A tyrosine on a strand of neutrophil gelatinase-associated lipocalin marks the site considered here, and all three CDR loops of the starting nanobody gather around it. Every structure and every change in binding described below comes from computation, not from measurement.

Target sequence: MPLGLLWLGLALLGALHAQAQDSTSDLIPAPPLSKVPLQQNFQDNQFQGKWYVVGLAGNAILREDKDPQKMYATIYELKEDKSYNVTSVLFRKKKCDYWIRTFVPGCQPGEFTLGNIKSYPGLTSYLVRVVSTNYNQHAMVFFKKVSQNREYFKITLYGRTKELTSELKENFIRFSKSLGLPENHIVFPVPIDQCIDG

Starting nanobody: QVQLAESGGGLVQAGGSLRLSCAASGRTSYLFKMGWFRQAPGKERDFVAGINLLFRKIYYADSVKGRFTITRDNYKNTLYLQMDSLKPEDTAVYYCKGSYLPPNSRTAYDVWGQGTLVTVSS

Here is the predicted structure of the unmutated complex.
């Protein structure tokens, strides 16, 4: 299962995948939110549009050299009620897969929860925090969810282009490690041309 | 759940202009792509121009760049194709195509209009 699908899909297949990896209490604990910065003066209109997932880290993310993660894109569209329609586009099984969800503004600008959470079986909590962004080049976004009574977290490194500087990637690695993730839980999806450019 | 209806075809002299319309109805909020294709007699259906609303991109076939302009009226849910400097080789049935993504679907569905005939006389 592609790593993006674990976070996008909440179906029984995710539970079977977790059970295959769930023989233990091996999940690295989610960090306290006090360790997760929030982008100051978040501008929801400027965050809109396409982001490529250039980096991906999380307690359920594992590097697979023999089947590397393919890059996917996520598009944020601000609605009149100030929630986002969030669409991820992935190249999977020779087709474009589309995953749609709503991010509803949370307690402070740059934080969100998942709209219509009861429609996702086993999902009891979902938090999004925009850690940092300059809107026109890069962003880091933190995600935490409780699914099947297991706590998952991830960090995405977003790029407006498919490539980011080594300096930005090193900063992403440093931040991910500060949250308790070892290097084998940090991946850089391979750029592709199918589906994610339009 | 989405229906498309083309209009605006007809007979026009070479060098002239024509504007095609494609009205979308039904569950139009699910549409994320709309475009124009054309089919000359005995030939395959060829891409002409398109709008991807999700990626906010406009595309043109090389054969029509600079002569055709695609636009969309969000209020009317109508796609337009302004065709200028028409040539006899532009003669074809023009079809509107939409792609839409209903709730709980991972894969897009396509819908086609009935077509409208454009004839360019020399």
């Amino acid at each position: 299962m592609p790593l993006g699908l674990l976070w996008l899909g909440l179906a029984l297949l995710g539970a079977l995948h977790a059970q295959a990896q769930d023989s233990t209490s091996d999940l690295i604990p989610a960090p306290p939110l006090s360790k997760v910065p929030l982008q100051q003066n978040f501008q929801d209109n400027q965050f809109q549009g396409k982001w490529y997932v250039v980096g991906l880290a999380g307690n359920a993310i594992l590097r697979e050299d023999k089947d590397p993660q393919k890059m996917y894109a996520t598009i944020y569209e601000l609605k009149e009620d100030k929630s986002y329609n969030v669409t991820s586009v992935l190249f999977r099984k020779k087709k474009c897969d589309y995953w749609i969800r709503t991010f509803v503004p949370g307690c402070q600008p740059g934080e969100f929860t998942l709209g219509n959470i009861k429609s996702y079986p086993g999902l009891t909590s979902y938090l999004v925090r925009v850690v940092s962004t300059n809107y026109n080049q890069h962003a880091m976004v933190f995600f935490k969810k409780v699914s099947q009574n297991r706590e998952y977290f991830k960090i995405t490194l977003y790029g407006r282009t498919k490539e980011l500087t080594s300096e930005l990637k090193e900063n992403f690695i440093r931040f991910s490690k500060s949250l308790g993730l070892p290097e084998n839980h940090i991946v850089f999806p391979v750029p592709i041309d199918q589906c994610i450019d339009g | 759940q989405v229906q498309l209806a083309e209009s605006g075809g007809g007979l026009v002299q070479a060098g002239g202009s024509l504007r095609l319309s494609c009205a979308a109805s039904g569950r139009t909020s699910y549409l994320f792509k709309m475009g124009w294709f054309r089919q000359a007699p005995g030939k395959e259906r060829d891409f002409v121009a398109g709008i991807n609303l999700l990626f906010r991109k406009i595309y043109y076939a090389d054969s029509v760049k600079g002569r055709f302009t695609i636009t969309r009226d969000n209020y009317k849910n109508t796609l337009y194709l302004q065709m200028d400097s028409l040539k006899p080789e532009d003669t074809a049935v023009y079809y509107c195509k939409g792609s839409y993504l209903p709730p709980n679907s991972r894969t897009a569905y396509d819908v086609w209009g009935q077509g409208t005939l454009v004839t360019v006389s020399s």

Numbering runs sequentially along each chain, not by an antibody scheme. The tyrosine is target Y98. Binder F32, L54 and L101 rest against it, and binder R106 pairs with its backbone. Nearby, binder F55 lies between the target's strands and its C-terminal loop.

Trial 1 makes R56A in CDR2, and predicted binding is weaker than for the starting design. The arginine only grazes target Q48 and E77, while alanine has no lasting contact. A loose attraction to the acidic E77 may be what is lost.

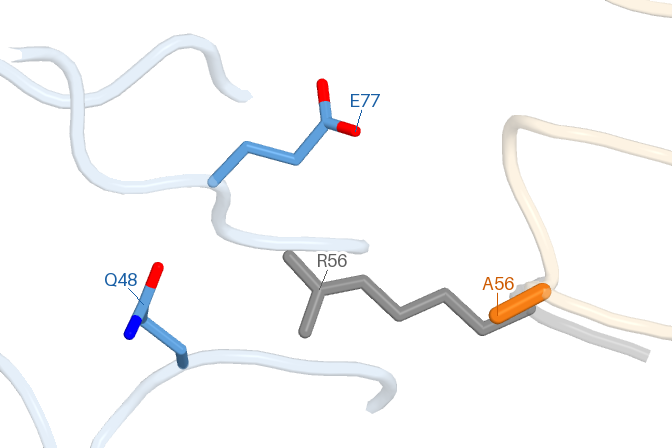
R56A near target Q48 and E77, with the old side chain in gray, the new one in orange and target residues in blue. The close-ups each come from a single predicted structure, whose polar contacts are dashed; the text follows the consensus of the predictions, so the two can differ.

Trial 2 combines L54P in CDR2 with R106Y in CDR3, and the pair is predicted to be deleterious. Proline keeps the leucine's contacts with target I75 and T87 but loses Y98. The new tyrosine gives up the arginine's backbone hydrogen bond to target Y98 and its packing against W99, merely brushing A11. The binder shifts and finds other contacts, which apparently do not compensate. Neither substitution can be blamed alone.

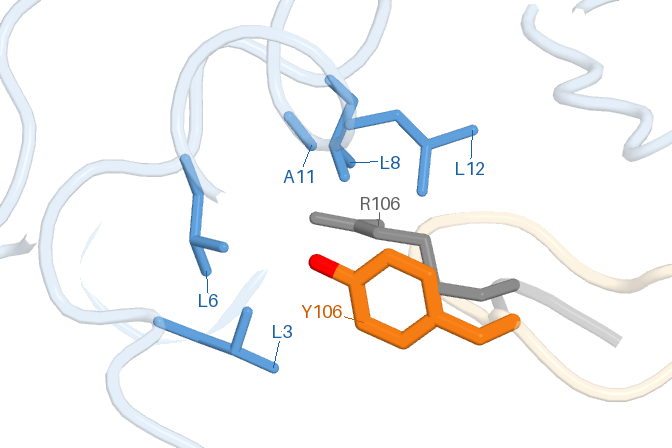
R106Y with target L3, L6, L8, A11 and L12, the old binder laid onto the new pose.

With F55Y in CDR2, trial 3 gives much weaker predicted binding. Phenylalanine nestles among target K50, I75, V89, I196, D197 and G198. Tyrosine adds a hydrogen bond to the backbone of target C195 but loses V89, and binder K57 loses its hydrogen bond to the backbone of target D197. Making room for the hydroxyl probably displaces the ring, so a new hydrogen bond need not be a net gain.

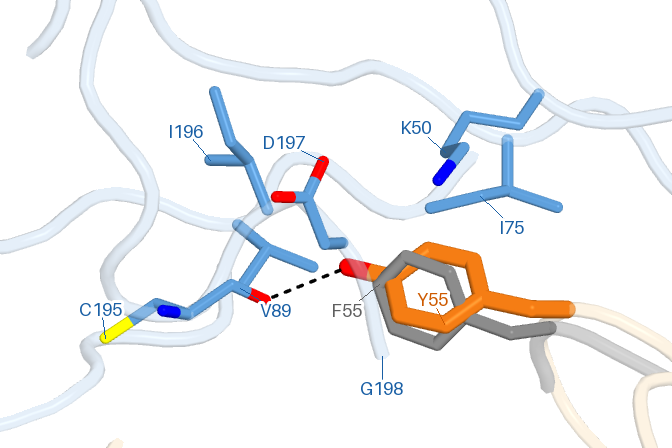
F55Y among target K50, I75, V89 and C195 to G198.

Trial 4 pairs L54T and F55L in CDR2 and is far inferior by the score. The original side chains form a hydrophobic patch, both touching target I75. The variant cannot be placed reliably on the target, so its contacts are unknown, but shrinking both residues plausibly leaves too little surface to anchor the loop.

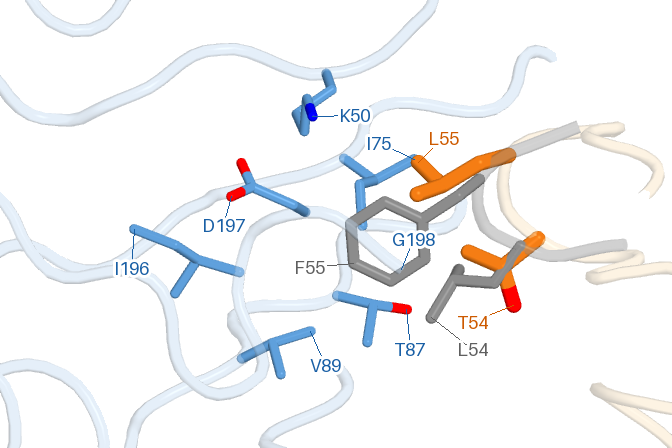
L54T and F55L laid onto the earlier pose, with target K50, I75, T87, V89 and I196 to G198.

F55S, in trial 5, is predicted to be strongly deleterious. No dependable binding arrangement emerges. A small, polar serine presumably cannot fill the space that phenylalanine occupies between target I75, V89 and the C-terminal loop.

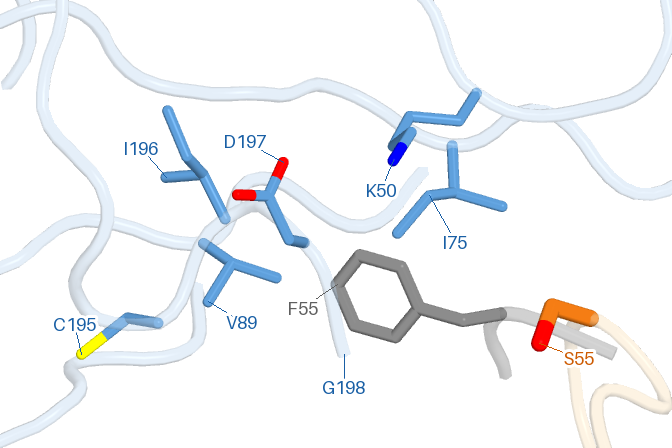
F55S laid onto the earlier pose, with target K50, I75, V89 and C195 to G198.

Trial 6 introduces N52H and L54W in CDR2, and predicted binding is far weaker. Originally the asparagine just reaches target G198, and the leucine fits against I75, T87 and Y98. The variant's placement is uncertain. Tryptophan may be too bulky here, although its effect cannot be separated from the histidine's.

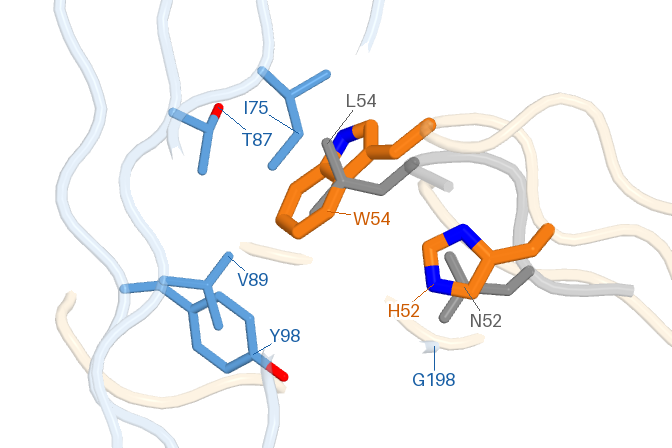
N52H and L54W with target I75, T87, V89, Y98 and G198.

Trial 7 takes L54T alone, which proves far inferior by the score. Again there is no trustworthy pose, so this half of trial 4 is enough to cause a large loss. Threonine is shorter and more polar than leucine and branches closer to the backbone, which probably keeps it from spanning target I75, T87 and Y98.

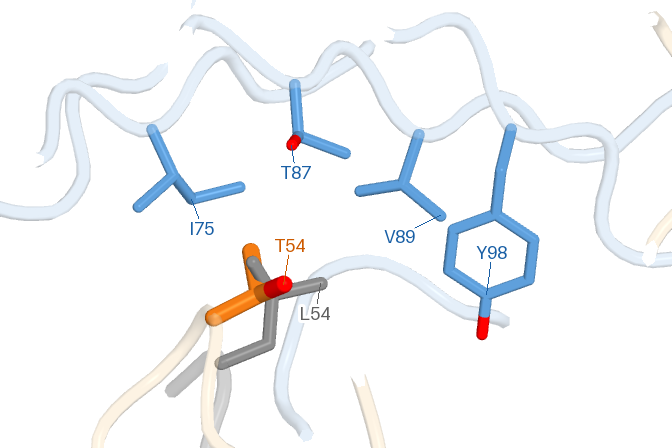
L54T with target I75, T87, V89 and Y98.

In trial 8, S105T in CDR3 is predicted to be neutral. Serine and threonine both only skim target Y98, leaving the extra methyl group little to do. The starting design remains the running best.

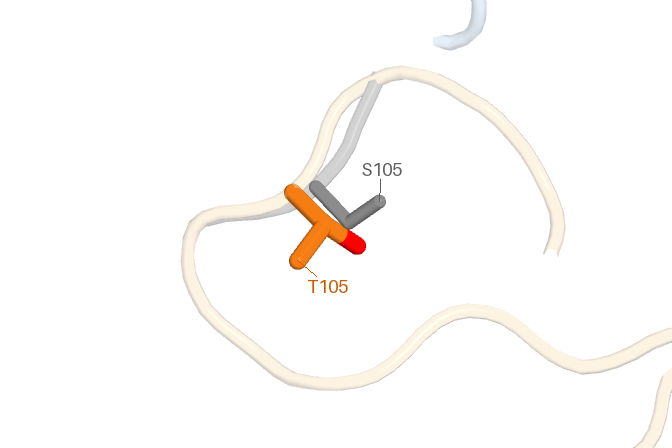
S105T, with no target residue close enough to be drawn.

Trial 9 makes Y109E in CDR3, and predicted binding is stronger. Neither residue holds a steady contact with the target, so the contacts do not explain the gain. A longer-range attraction to the site's lysines and arginine is one possibility. Y109E is carried forward in the running best.

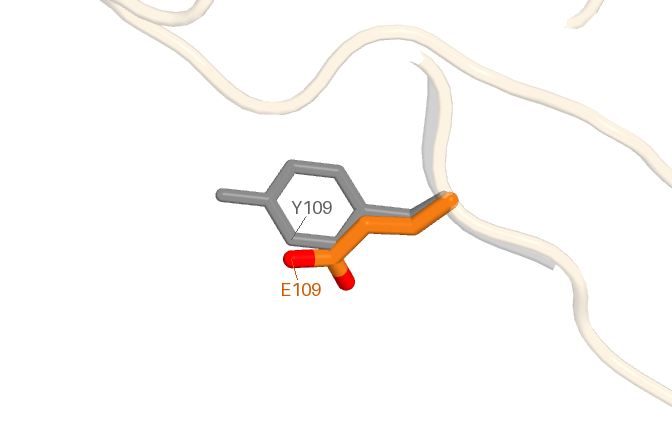
Y109E, with no target residue close enough to be drawn.

F55Q in CDR2 and R106G in CDR3 come together in trial 10 and are predicted to be highly deleterious. In the running best, the phenylalanine fills its pocket, while the arginine pairs with the backbone of target Y98 and leans on W99, despite the like charge of nearby target R92. The variant has no reliable placement. A polar amide in the pocket and a more flexible CDR3 could each contribute.

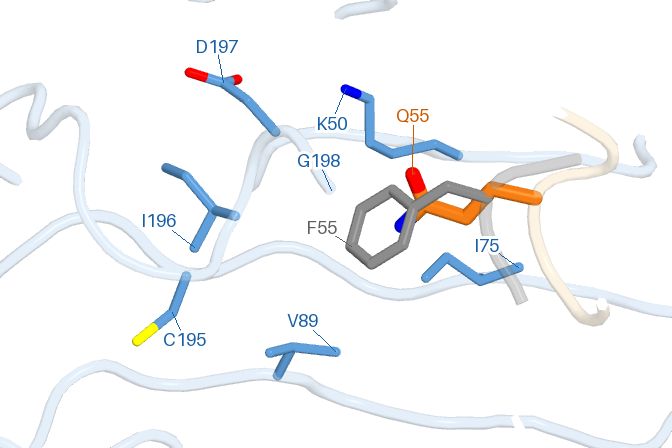
F55Q laid onto the earlier pose, with target K50, I75, V89 and C195 to G198.

Trial 11 tries T107F in CDR3, and predicted binding is about unchanged. Threonine lightly touches target C96 and D97, whereas phenylalanine lies against K95, C96 and D97. The extra contact brings no clear benefit in this design, and the substitution is not kept.

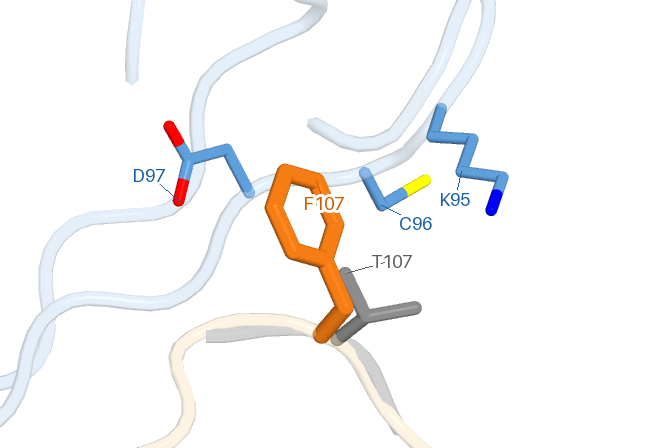
T107F beside target K95, C96 and D97.

Trial 12, with N52H and L54F in CDR2, is far inferior by the score. Position 52 trades a faint contact with target G198 for one with Y98. At position 54, phenylalanine keeps target T87 and Y98 and reaches I100, but loses I75. That suggests leucine's shape fits better than a ring, though both aromatic replacements so far have come with N52H, which could be responsible too.

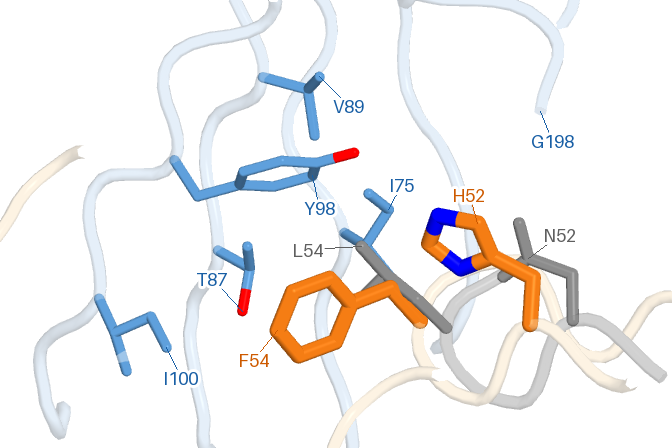
N52H and L54F with target I75, T87, V89, Y98, I100 and G198.

Trial 13 combines T28G in CDR1 with S105R in CDR3, and the pair is predicted to be beneficial. Neither position has a persistent target contact before or after, so the contacts offer no explanation, and neither substitution can take the credit alone. Both join Y109E in the running best.

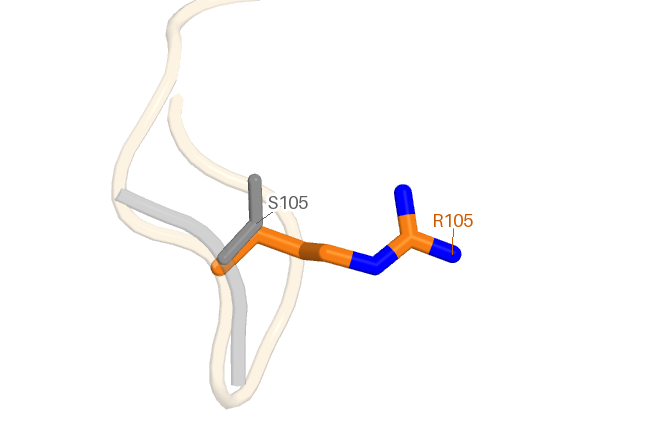
S105R, with no target residue close enough to be drawn.

Trial 14 applies T107F to this new background, and predicted binding is stronger. The ring turns glancing contacts with target K95, C96 and D97 into close packing. This time its neighbour, binder R106, also gains a hydrogen bond to the backbone of target L8 and packing against L10 and D97, while giving up packing against Y98. That rearrangement may explain the difference from trial 11, and it shows why a neutral substitution can be worth revisiting after other changes. T107F is carried forward.

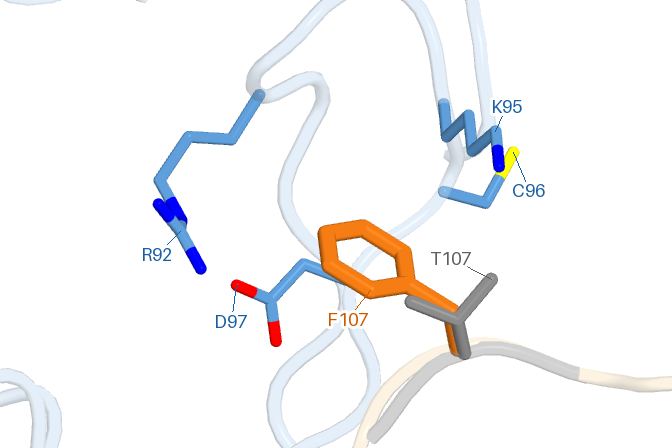
T107F beside target R92, K95, C96 and D97.

Predicted binding is much weaker in trial 15, which makes Y30Q in CDR1 and F55L in CDR2. In the running best, binder Y30 rests on target I100 and binder F55 occupies its usual pocket. Without these rings, the model finds no convincing pose. The result fits the other losses at position 55, but F55L is not tested alone.

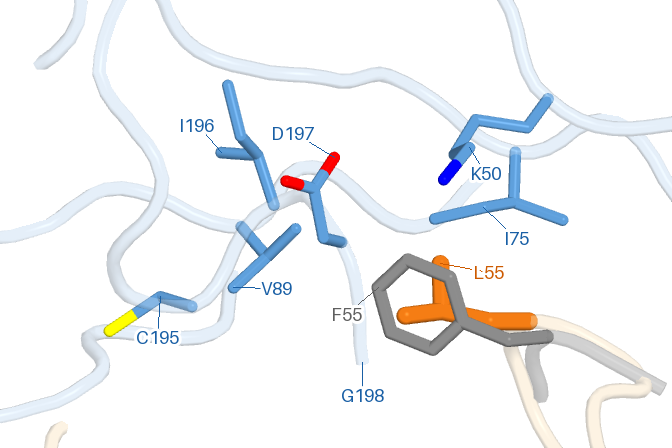
F55L with target K50, I75, V89 and C195 to G198.

R105K in CDR3, the substitution in trial 16, is level with the running best by the score. Both side chains are positive and make only passing contact with target Y98, so the exact shape seems to matter little. Arginine stays.

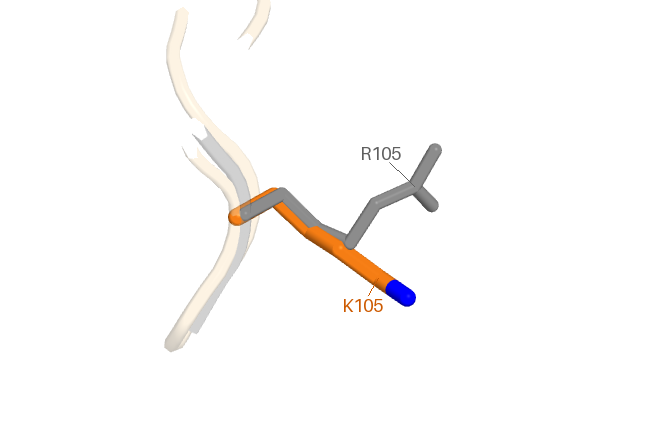
R105K, with no target residue close enough to be drawn.

Trial 17 makes R106F in CDR3, which is predicted to be deleterious. The arginine forms hydrogen bonds to the backbones of target L8 and G9, a salt bridge with D97 and the backbone pairing with Y98, and it lies against L10, D97 and W99. Phenylalanine instead pairs its backbone with target I100 and contacts S119 and Y120. The whole binder moves, gaining some contacts and losing others, including that of binder L54 with target I75. Together with trial 2, this suggests that an aromatic ring cannot hold CDR3 in register as arginine does.

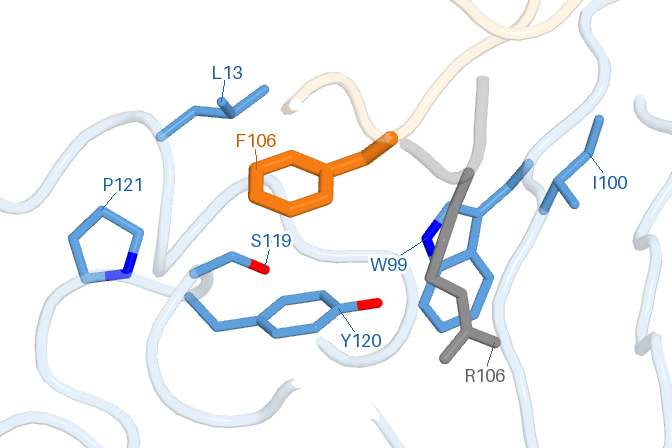
R106F with target L13, W99, I100 and S119 to P121, the old binder laid onto the new pose.

In trial 18, F107H in CDR3 is inferior by the score. Histidine keeps target K95 and D97 and adds a hydrogen bond to D97, but loses C96. Binder R106 also lets go of target L8, G9 and L10. The larger, nonpolar phenylalanine seems to cover this strand better and may help position the arginine, and it is retained.

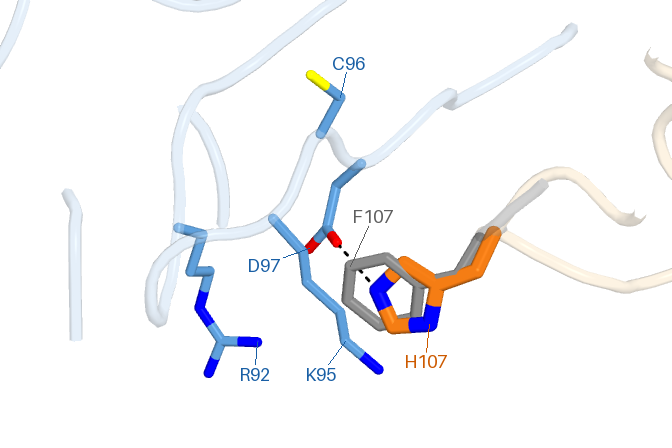
F107H beside target R92, K95, C96 and D97.

The overall best is the design from trial 14, carrying T28G, S105R, T107F and Y109E. Its predicted binding is far stronger than that of the start, and its interface is modelled with confidence.

Final nanobody: QVQLAESGGGLVQAGGSLRLSCAASGRGSYLFKMGWFRQAPGKERDFVAGINLLFRKIYYADSVKGRFTITRDNYKNTLYLQMDSLKPEDTAVYYCKGSYLPPNRRFAEDVWGQGTLVTVSS

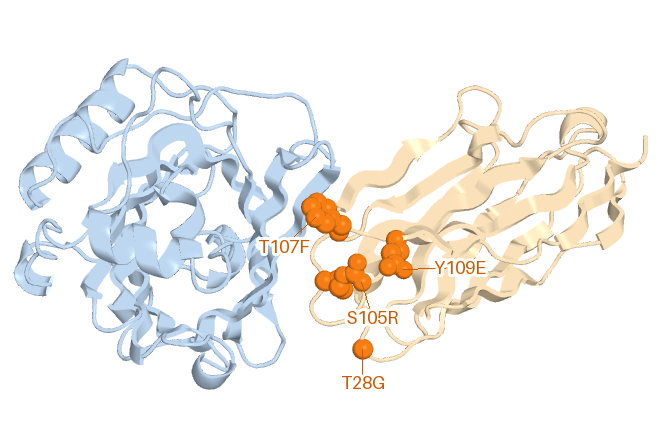
The whole final complex, with the target in pale blue, the binder in pale orange and side chains that differ from the start as orange spheres.

For this target, the predictions favor a closely fitted hydrophobic pair in CDR2: leucine at binder position 54 against target I75, T87 and Y98, and phenylalanine at 55 between the strands and the C-terminal loop, where binder K57 bonds to the backbone of target D97. In CDR3 they favor arginine at 106, pairing with target Y98 and forming a salt bridge with D97. Its contacts with target L8 to L10 deserve caution, since that stretch belongs to the signal peptide, which the mature protein lacks. Phenylalanine is preferred at binder position 107, over target K95 to D97, at least once T28G and S105R are present. Binder Y30, F32 and L101 complete the aromatic and aliphatic cover over target Y98 and I100.

The predictions argue against smaller or more polar residues at binder positions 54 and 55, even an added hydroxyl at 55, and against aromatics at 106 or histidine at 107. Larger rings at 54 also fare badly, though only in company with N52H. Room for change lies mainly at the edge of the interface, where positions 28, 105 and 109 accept substitutions whose predicted gains direct contacts do not explain.